Engineer: An arginine on a strand puts a positive charge beside a hydrophobic patch on our target, a bacterial ArsR family transcriptional regulator.

The target sequence is: MDNIFKALADPSRRQLLDQLYKNNGQSLKELCQGLDMSRQAVTKHLAMLEEANLVVVIRHGREKLHYLNAAPISEIYQRWISKYEQHRIERLSELKKSLEEDREG

The starting minibinder, 86 residues long, is: RLRLRLRLFARRFRRVAQEAFDRFGGGDDDDDDEAEEEAYVQTQIAAKNLEQSGSKKSFKEFLKAQKEFFKASPKFKKYFKKNLAQ

The predicted pose of the binder on its target:
């Protein structure tokens, strides 16, 4: 979990993830072309994203393609954000029910 | 200990899947293998997630992805029967 937040804290790494969201399955060369960063910088950022499991590298023949992995983000969503959203939905449902009961009354 | 066994199985699965893809994927039926390749990619991602966590949730996601992959690629299913120790 801590690795995920550290990996997401850098604007360049978030930009890399945005690029993969737009076009999943890119080589290092393709990612470098889409970004204003040196090859060494992109390589270092990708390694950090891989360590956090936000990027998975899959070999296609001689090419290594980088894929966005949503599992760590989904875990954050399920652990905290979905519970917050469910609570808001329940409070709105309770309010709606209360207003409808007054109407009958 | 089930968690560790699932993680080790996932690591082995990923290796065998890569070997199979190297033999049958990409270049052999290159006309329109987008569905097969997408299913392969999703299976590899799910297997990596299972290797990382070993959780029942990740195992269920892996089984779902594997089912779709074998459905899309009978060659892979046949290869796995032959090369994956039970």
């Amino acid at each position: 979990m801590d690795n995920i937040f550290k990996a997401l804290a850098d604007p360049s790494r978030r930009q890399l993830l945005d690029q993969l969201y737009k076009n999943n399955g890119q080589s290092l060369k393709e990612l470098c072309q889409g970004l204003d960063m040196s090859r060494q910088a992109v390589t270092k950022h990708l390694a950090m994203l891989e360590e956090a499991n936000l990027v998975v590298v899959i070999r296609h023949g001689r090419e290594k393609l980088h894929y966005l992995n949503a599992a760590p983000i989904s875990e954050i969503y399920q652990r905290w954000i979905s519970k917050y959203e469910q609570h808001r939905i329940e409070r709105l449902s309770e309010l709606k029910k209360s207003l409808e009961e007054d109407r009958e009354g | 200990r089930l968690r560790l066994r699932l993680r080790l199985f996932a690591r082995r699965f990923r290796r065998v899947a890569q070997e199979a893809f190297d033999r049958f994927g990409g270049g052999d039926d290159d006309d329109d293998d987008e569905a097969e390749e997408e299913a392969y990619v999703q299976t590899q991602i799910a297997a990596k997630n299972l290797e990382q966590s070993g959780s029942k949730k990740s195992f269920k996601e892996f089984l779902k992805a594997q089912k779709e992959f074998f459905k899309a690629s009978p060659k892979f299913k046949k290869y796995f029967k032959k090369n994956l120790a039970q």

How do they meet?

Analyst: Every structure and outcome here is a computed prediction, with nothing measured in a lab. The binder's first helix meets that arginine, target R59, and neighboring H60. Its second helix crosses target H60, I58, Y67 and V56, then reaches loop residues N53 and N69. Each trial changes the incumbent, the best binder design so far.

Engineer: What does the first trial, D22Q+I45S, do?

Analyst: It is predicted to be very harmful. Binder D22 forms a salt bridge with target R59, and binder I45 rests against target V56. With that charge and hydrophobic bulk removed, no reliable pose emerges. Either loss could be responsible.

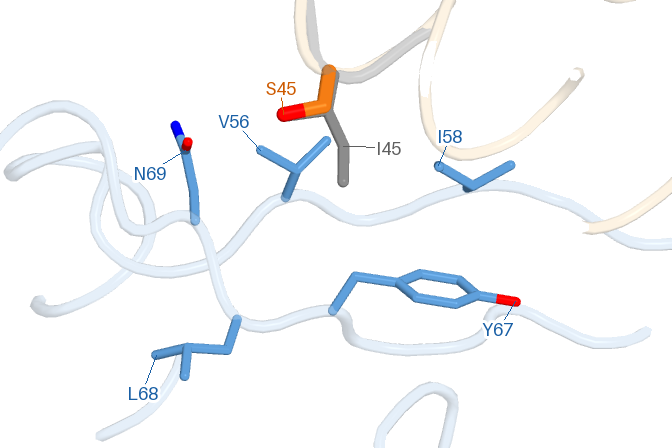
I45S is overlaid on the earlier pose near target V56, I58 and N69, with the old side chain gray, the new one orange and target residues blue. In every panel, a dashed line is a polar contact in that particular model; a bond that most other predictions lack is treated as absent in the text.

Engineer: And E37L+V41P, in the second helix?

Analyst: That is predicted to be harmless but no improvement, so the incumbent stays. Leucine gives up the hydrogen bond to target H60. Proline keeps target Y67 but loses I58, while binder I45 gains contact with Y67, perhaps compensating.

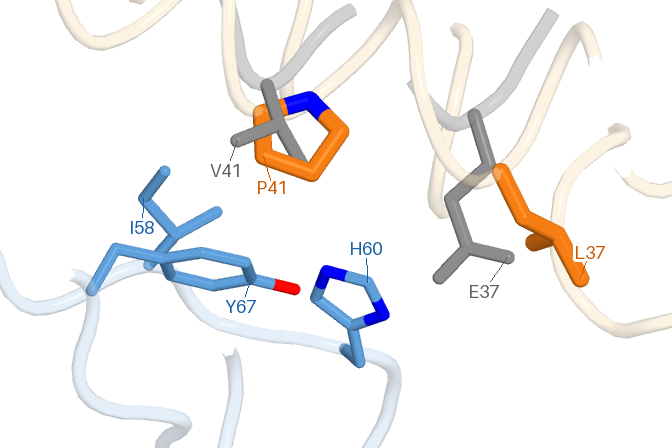
V41P and E37L are shown with target I58, H60 and Y67.

Engineer: Farther along that helix, what about K48S+N49Q?

Analyst: This is expected to be a much weaker binder, with no dependable placement. In the incumbent, K48 hydrogen-bonds to target N53 and lies against V56, while binder N49 hydrogen-bonds to target N53 and N69. The replacements are still polar, suggesting that length and geometry matter.

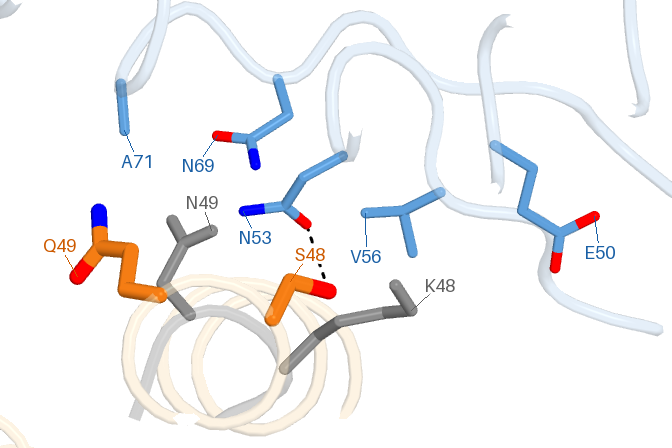
N49Q and K48S appear beside target N53, V56 and N69.

Engineer: How does Q18I+F21V+I45L fare?

Analyst: It is predicted to be harmful. Isoleucine lacks the side-chain hydrogen bond that binder Q18 makes to the backbone of target R59, and valine loses target H60. Leucine adds target I58 and N69, and binder Y40 bonds to the R59 backbone, but binder K48 loses its bond to target N53. The gains apparently fall short.

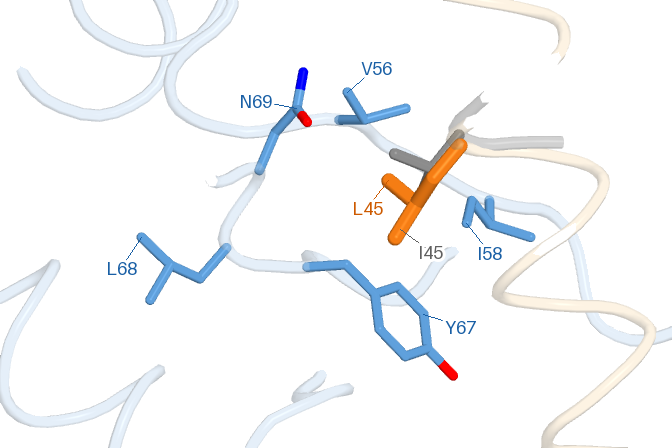
I45L is shown among target V56, I58 and N69.

Engineer: What happens with V41M+N49H?

Analyst: The pair is predicted to be very harmful, leaving the pose uncertain. Binder V41 fits against target I58 and Y67, where methionine may be too long. Alternatively, histidine may miss the hydrogen bonds to the target's loop asparagines.

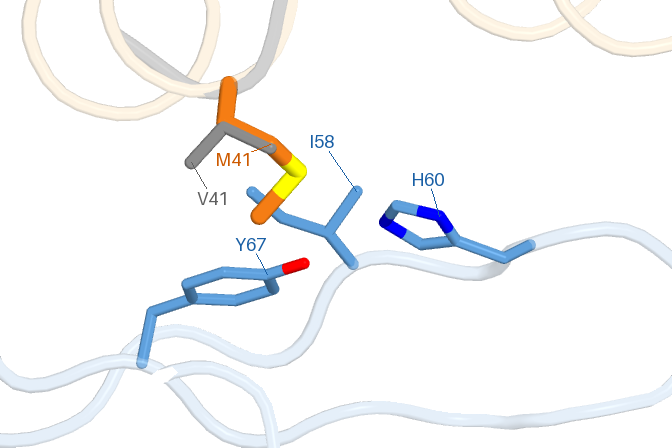
V41M is overlaid on the earlier pose beside target I58, H60 and Y67.

Engineer: And F21N+V41L+K48W?

Analyst: That is expected to be a far weaker binder. It replaces the ring against target H60, the valine against target I58 and Y67, and the lysine bonded to target N53. No convincing pose remains to show which matters most.

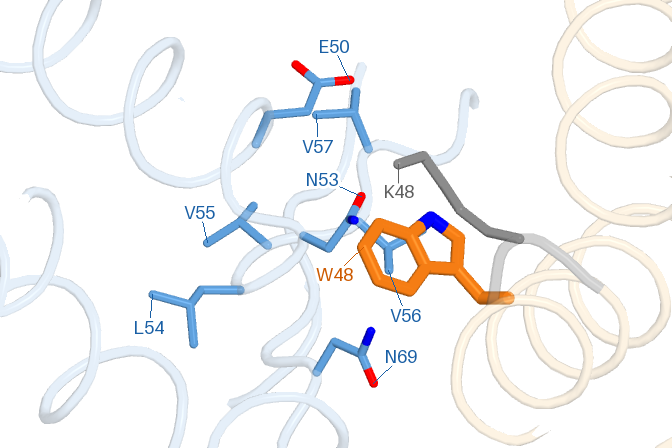
K48W appears with target E50, N53 and V56.

Engineer: What about F21I+K48M?

Analyst: It is predicted to be harmful. Isoleucine leaves target H60 and only grazes R59. Methionine resembles lysine's carbon chain without the terminal amine, so it loses the hydrogen bond, and it merely brushes target N53 and V56.

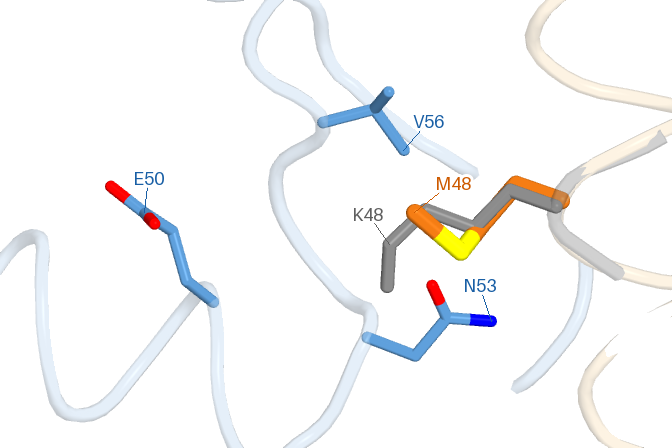
K48M is drawn beside target E50, N53 and V56.

Engineer: How does F21N+N49Y compare?

Analyst: It is expected to be a much weaker binder and cannot be placed reliably. Tyrosine may be too bulky to bridge target N53 and N69, though removing the ring beside target H60 could also contribute.

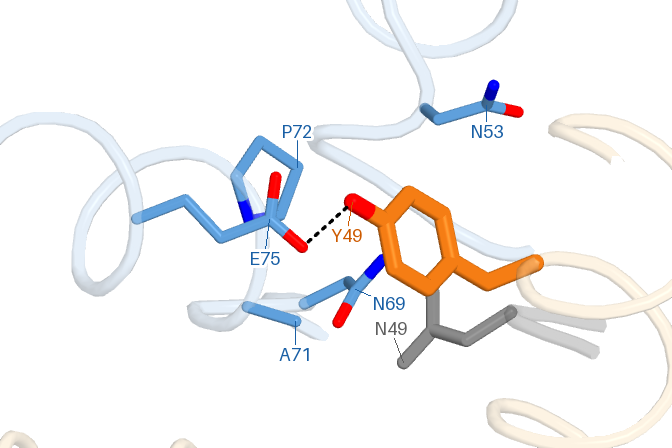
N49Y is shown near target N53, N69 and A71.

Engineer: What comes of V41A+I45V?

Analyst: These changes are predicted to be harmful. Alanine retains target Y67 but loses I58. Valine meets target V56 and N69, while binder Q52 loses target N53. The smaller side chains probably cover the hydrophobic patch less fully.

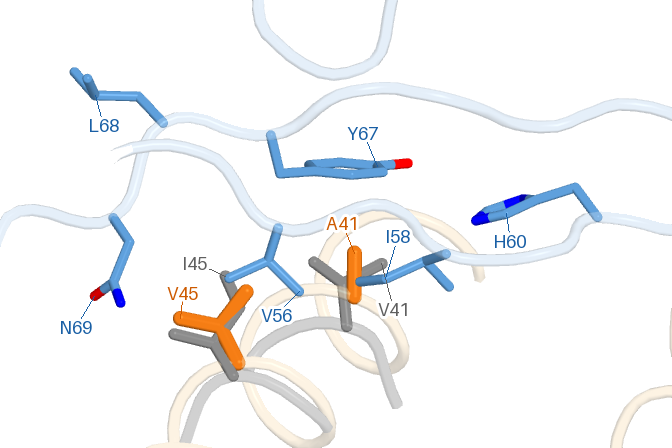
I45V and V41A appear with target V56, I58, Y67 and N69.

Engineer: And F21W+D22N+Y40N?

Analyst: This is expected to be a weaker binder. Tryptophan still lies against target H60, but neutral binder N22 cannot form the salt bridge to target R59. Binder position 40 also loses target I58, and binder E37 loses target H60.

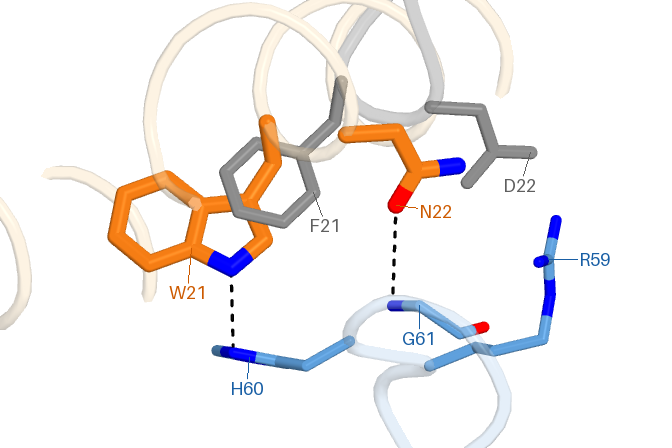
F21W and D22N are drawn with target R59, H60 and G61.

Engineer: What does E19R+E37Q+Q52V do?

Analyst: It is predicted to be helpful and becomes the incumbent. The contacts do not explain why. Binder position 19 has no consistent partner before or after, glutamine trades the hydrogen bond to target H60 for a faint touch, and valine loosens the contact with target N53.

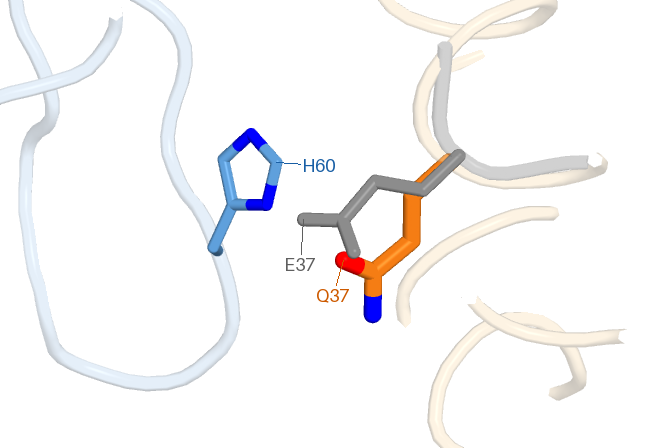
E37Q is shown beside target H60.

Engineer: From that design, what about R1S+E34K?

Analyst: The result is expected to be a stronger binder, so both changes carry forward. Neither the binder's terminal loop position nor this second-helix position steadily touches the target, before or after. An effect on charge distribution or folding is possible, but the contacts offer no explanation.

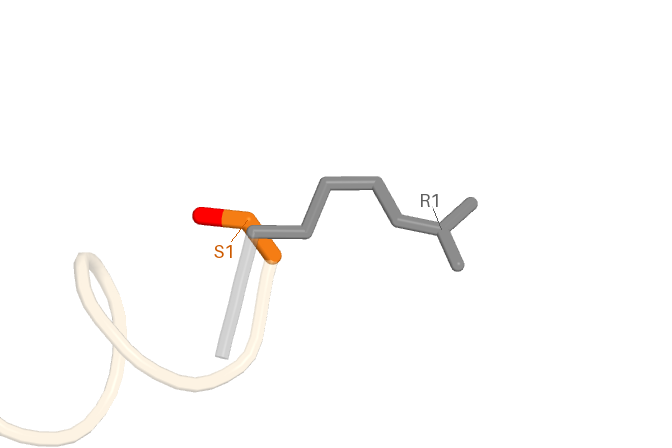
R1S is shown with no target residue near enough to draw.

Engineer: How does Q18Y+N49Y+V52N fare?

Analyst: It is predicted to be very harmful, with no trustworthy pose. Large rings replace the amides that bond to the target's R59 backbone and to N53 and N69, plausibly disturbing both ends of the interface. Binder V52 has only a glancing contact with target N53 to lose.

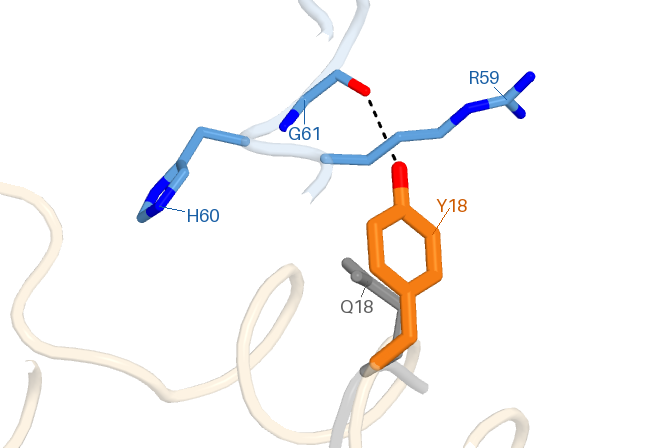
Q18Y appears near target R59, H60 and G61.

Engineer: And I45N+V52F?

Analyst: That is expected to be a much weaker binder. The incumbent's I45 touches target V56 and N69, whereas asparagine keeps only N69. Phenylalanine settles against target N53, and binder K48 gains a hydrogen bond to the backbone of target E50. Losing hydrophobic cover over V56 may outweigh those additions.

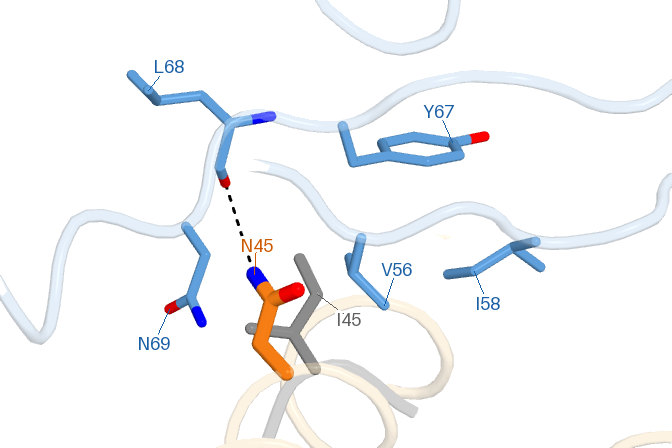
I45N is drawn with target V56, I58 and N69.

Engineer: What happens with Y40F+Q44M+N49R?

Analyst: The combination is predicted to be very harmful, and its placement is unresolved. In the incumbent, Y40 skims target I58, which binder Q44 rests against. Arginine may overshoot the target's loop asparagines, but this trial does not isolate it.

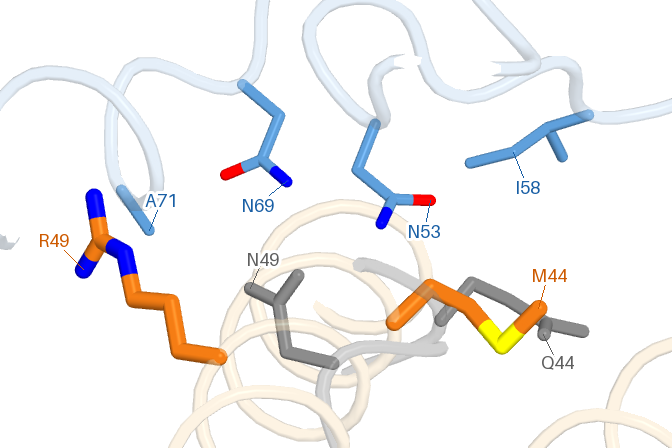
N49R and Q44M appear with target N53, I58 and N69.

Engineer: In the first helix, what about Q18F+F21A?

Analyst: It is expected to be a weaker binder. Phenylalanine still contacts target R59, hydrogen-bonding through its own backbone. Alanine exchanges a light touch on target H60 for contact with R59 and a bond between its backbone and that of target G61. These may not make up for the lost glutamine side chain.

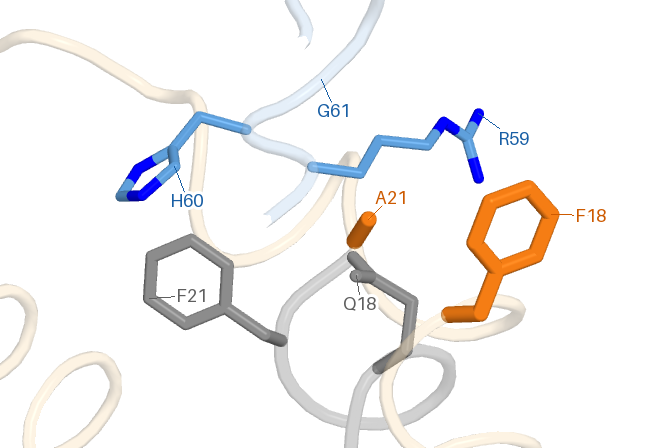
Q18F and F21A are shown beside target R59, H60 and G61.

Engineer: And Q18M+Y40H+I45V?

Analyst: That is predicted to be very harmful. Methionine lies against target I58 and R59 but loses the hydrogen bond to the R59 backbone. Histidine still grazes target I58, and valine keeps target V56 and N69. The missing bond is a plausible cause, though the contacts hardly explain so large a drop.

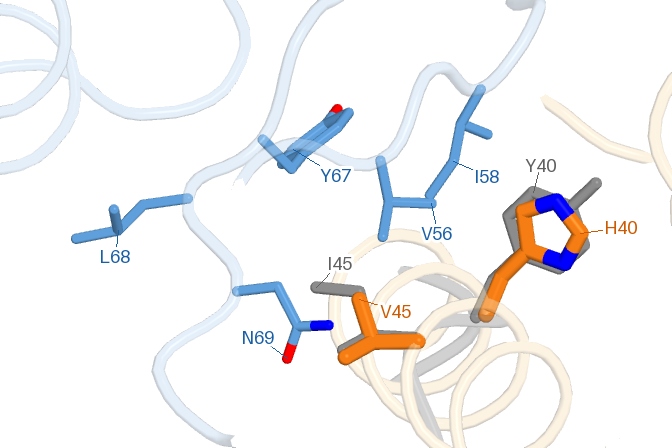
I45V and Y40H are drawn with target V56, I58 and N69.

Engineer: How does F21L+E36K compare?

Analyst: It is expected to be a stronger binder and becomes the incumbent. Leucine sits against target H60, which the preceding design's phenylalanine only brushes. Its shape may fit better, but binder K36 could contribute indirectly, although that position has no stable target contact before or after.

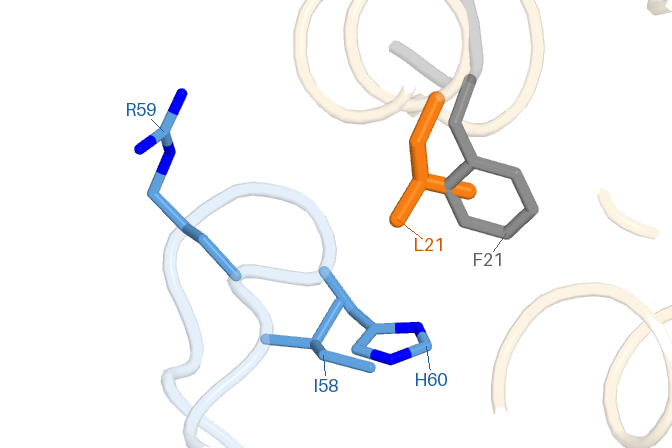
F21L appears beside target I58, R59 and H60.

Engineer: Which design is best overall?

Analyst: The one carrying R1S+E19R+F21L+E34K+E36K+E37Q+Q52V. It is expected to be a much stronger binder than the start, and its interface is predicted with confidence.

Its sequence is: SLRLRLRLFARRFRRVAQRALDRFGGGDDDDDDKAKQEAYVQTQIAAKNLEVSGSKKSFKEFLKAQKEFFKASPKFKKYFKKNLAQ

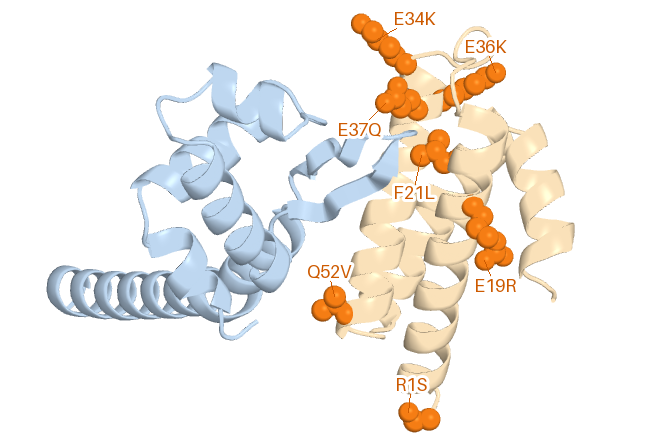
The final complex shows the target in pale blue and the binder in pale orange, with side chains that differ from the start as orange spheres.

Engineer: So what does this target want from a binder?

Analyst: The predictions favor a hydrophobic center between polar anchors, although the changes come in groups, so each preference is an inference. At one end, binder Q18 offers an amide to the backbone of target R59, and binder D22 offers a negative charge to its side chain. Binder L21 and Q37 rest against target H60.

In the center, the favored arrangement puts binder V41 against target I58 and Y67, binder Q44 against target I58, and binder I45 against target V56 and N69. Position 41 seems to suit a compact nonpolar side chain, with proline tolerated in one pairing, while designs with alanine, leucine or methionine fare worse.

At the other end, binder K48 hydrogen-bonds to target N53, and the short amide of binder N49 links target N53 and N69. Every design replacing N49 lacks a reliable pose. The predictions also argue against replacing binder Q18 or K48, neutralizing D22, or making position 45 polar. Away from the contacts, each improvement includes a glutamate replaced by lysine or arginine, so a less negative binder surface may be favored too.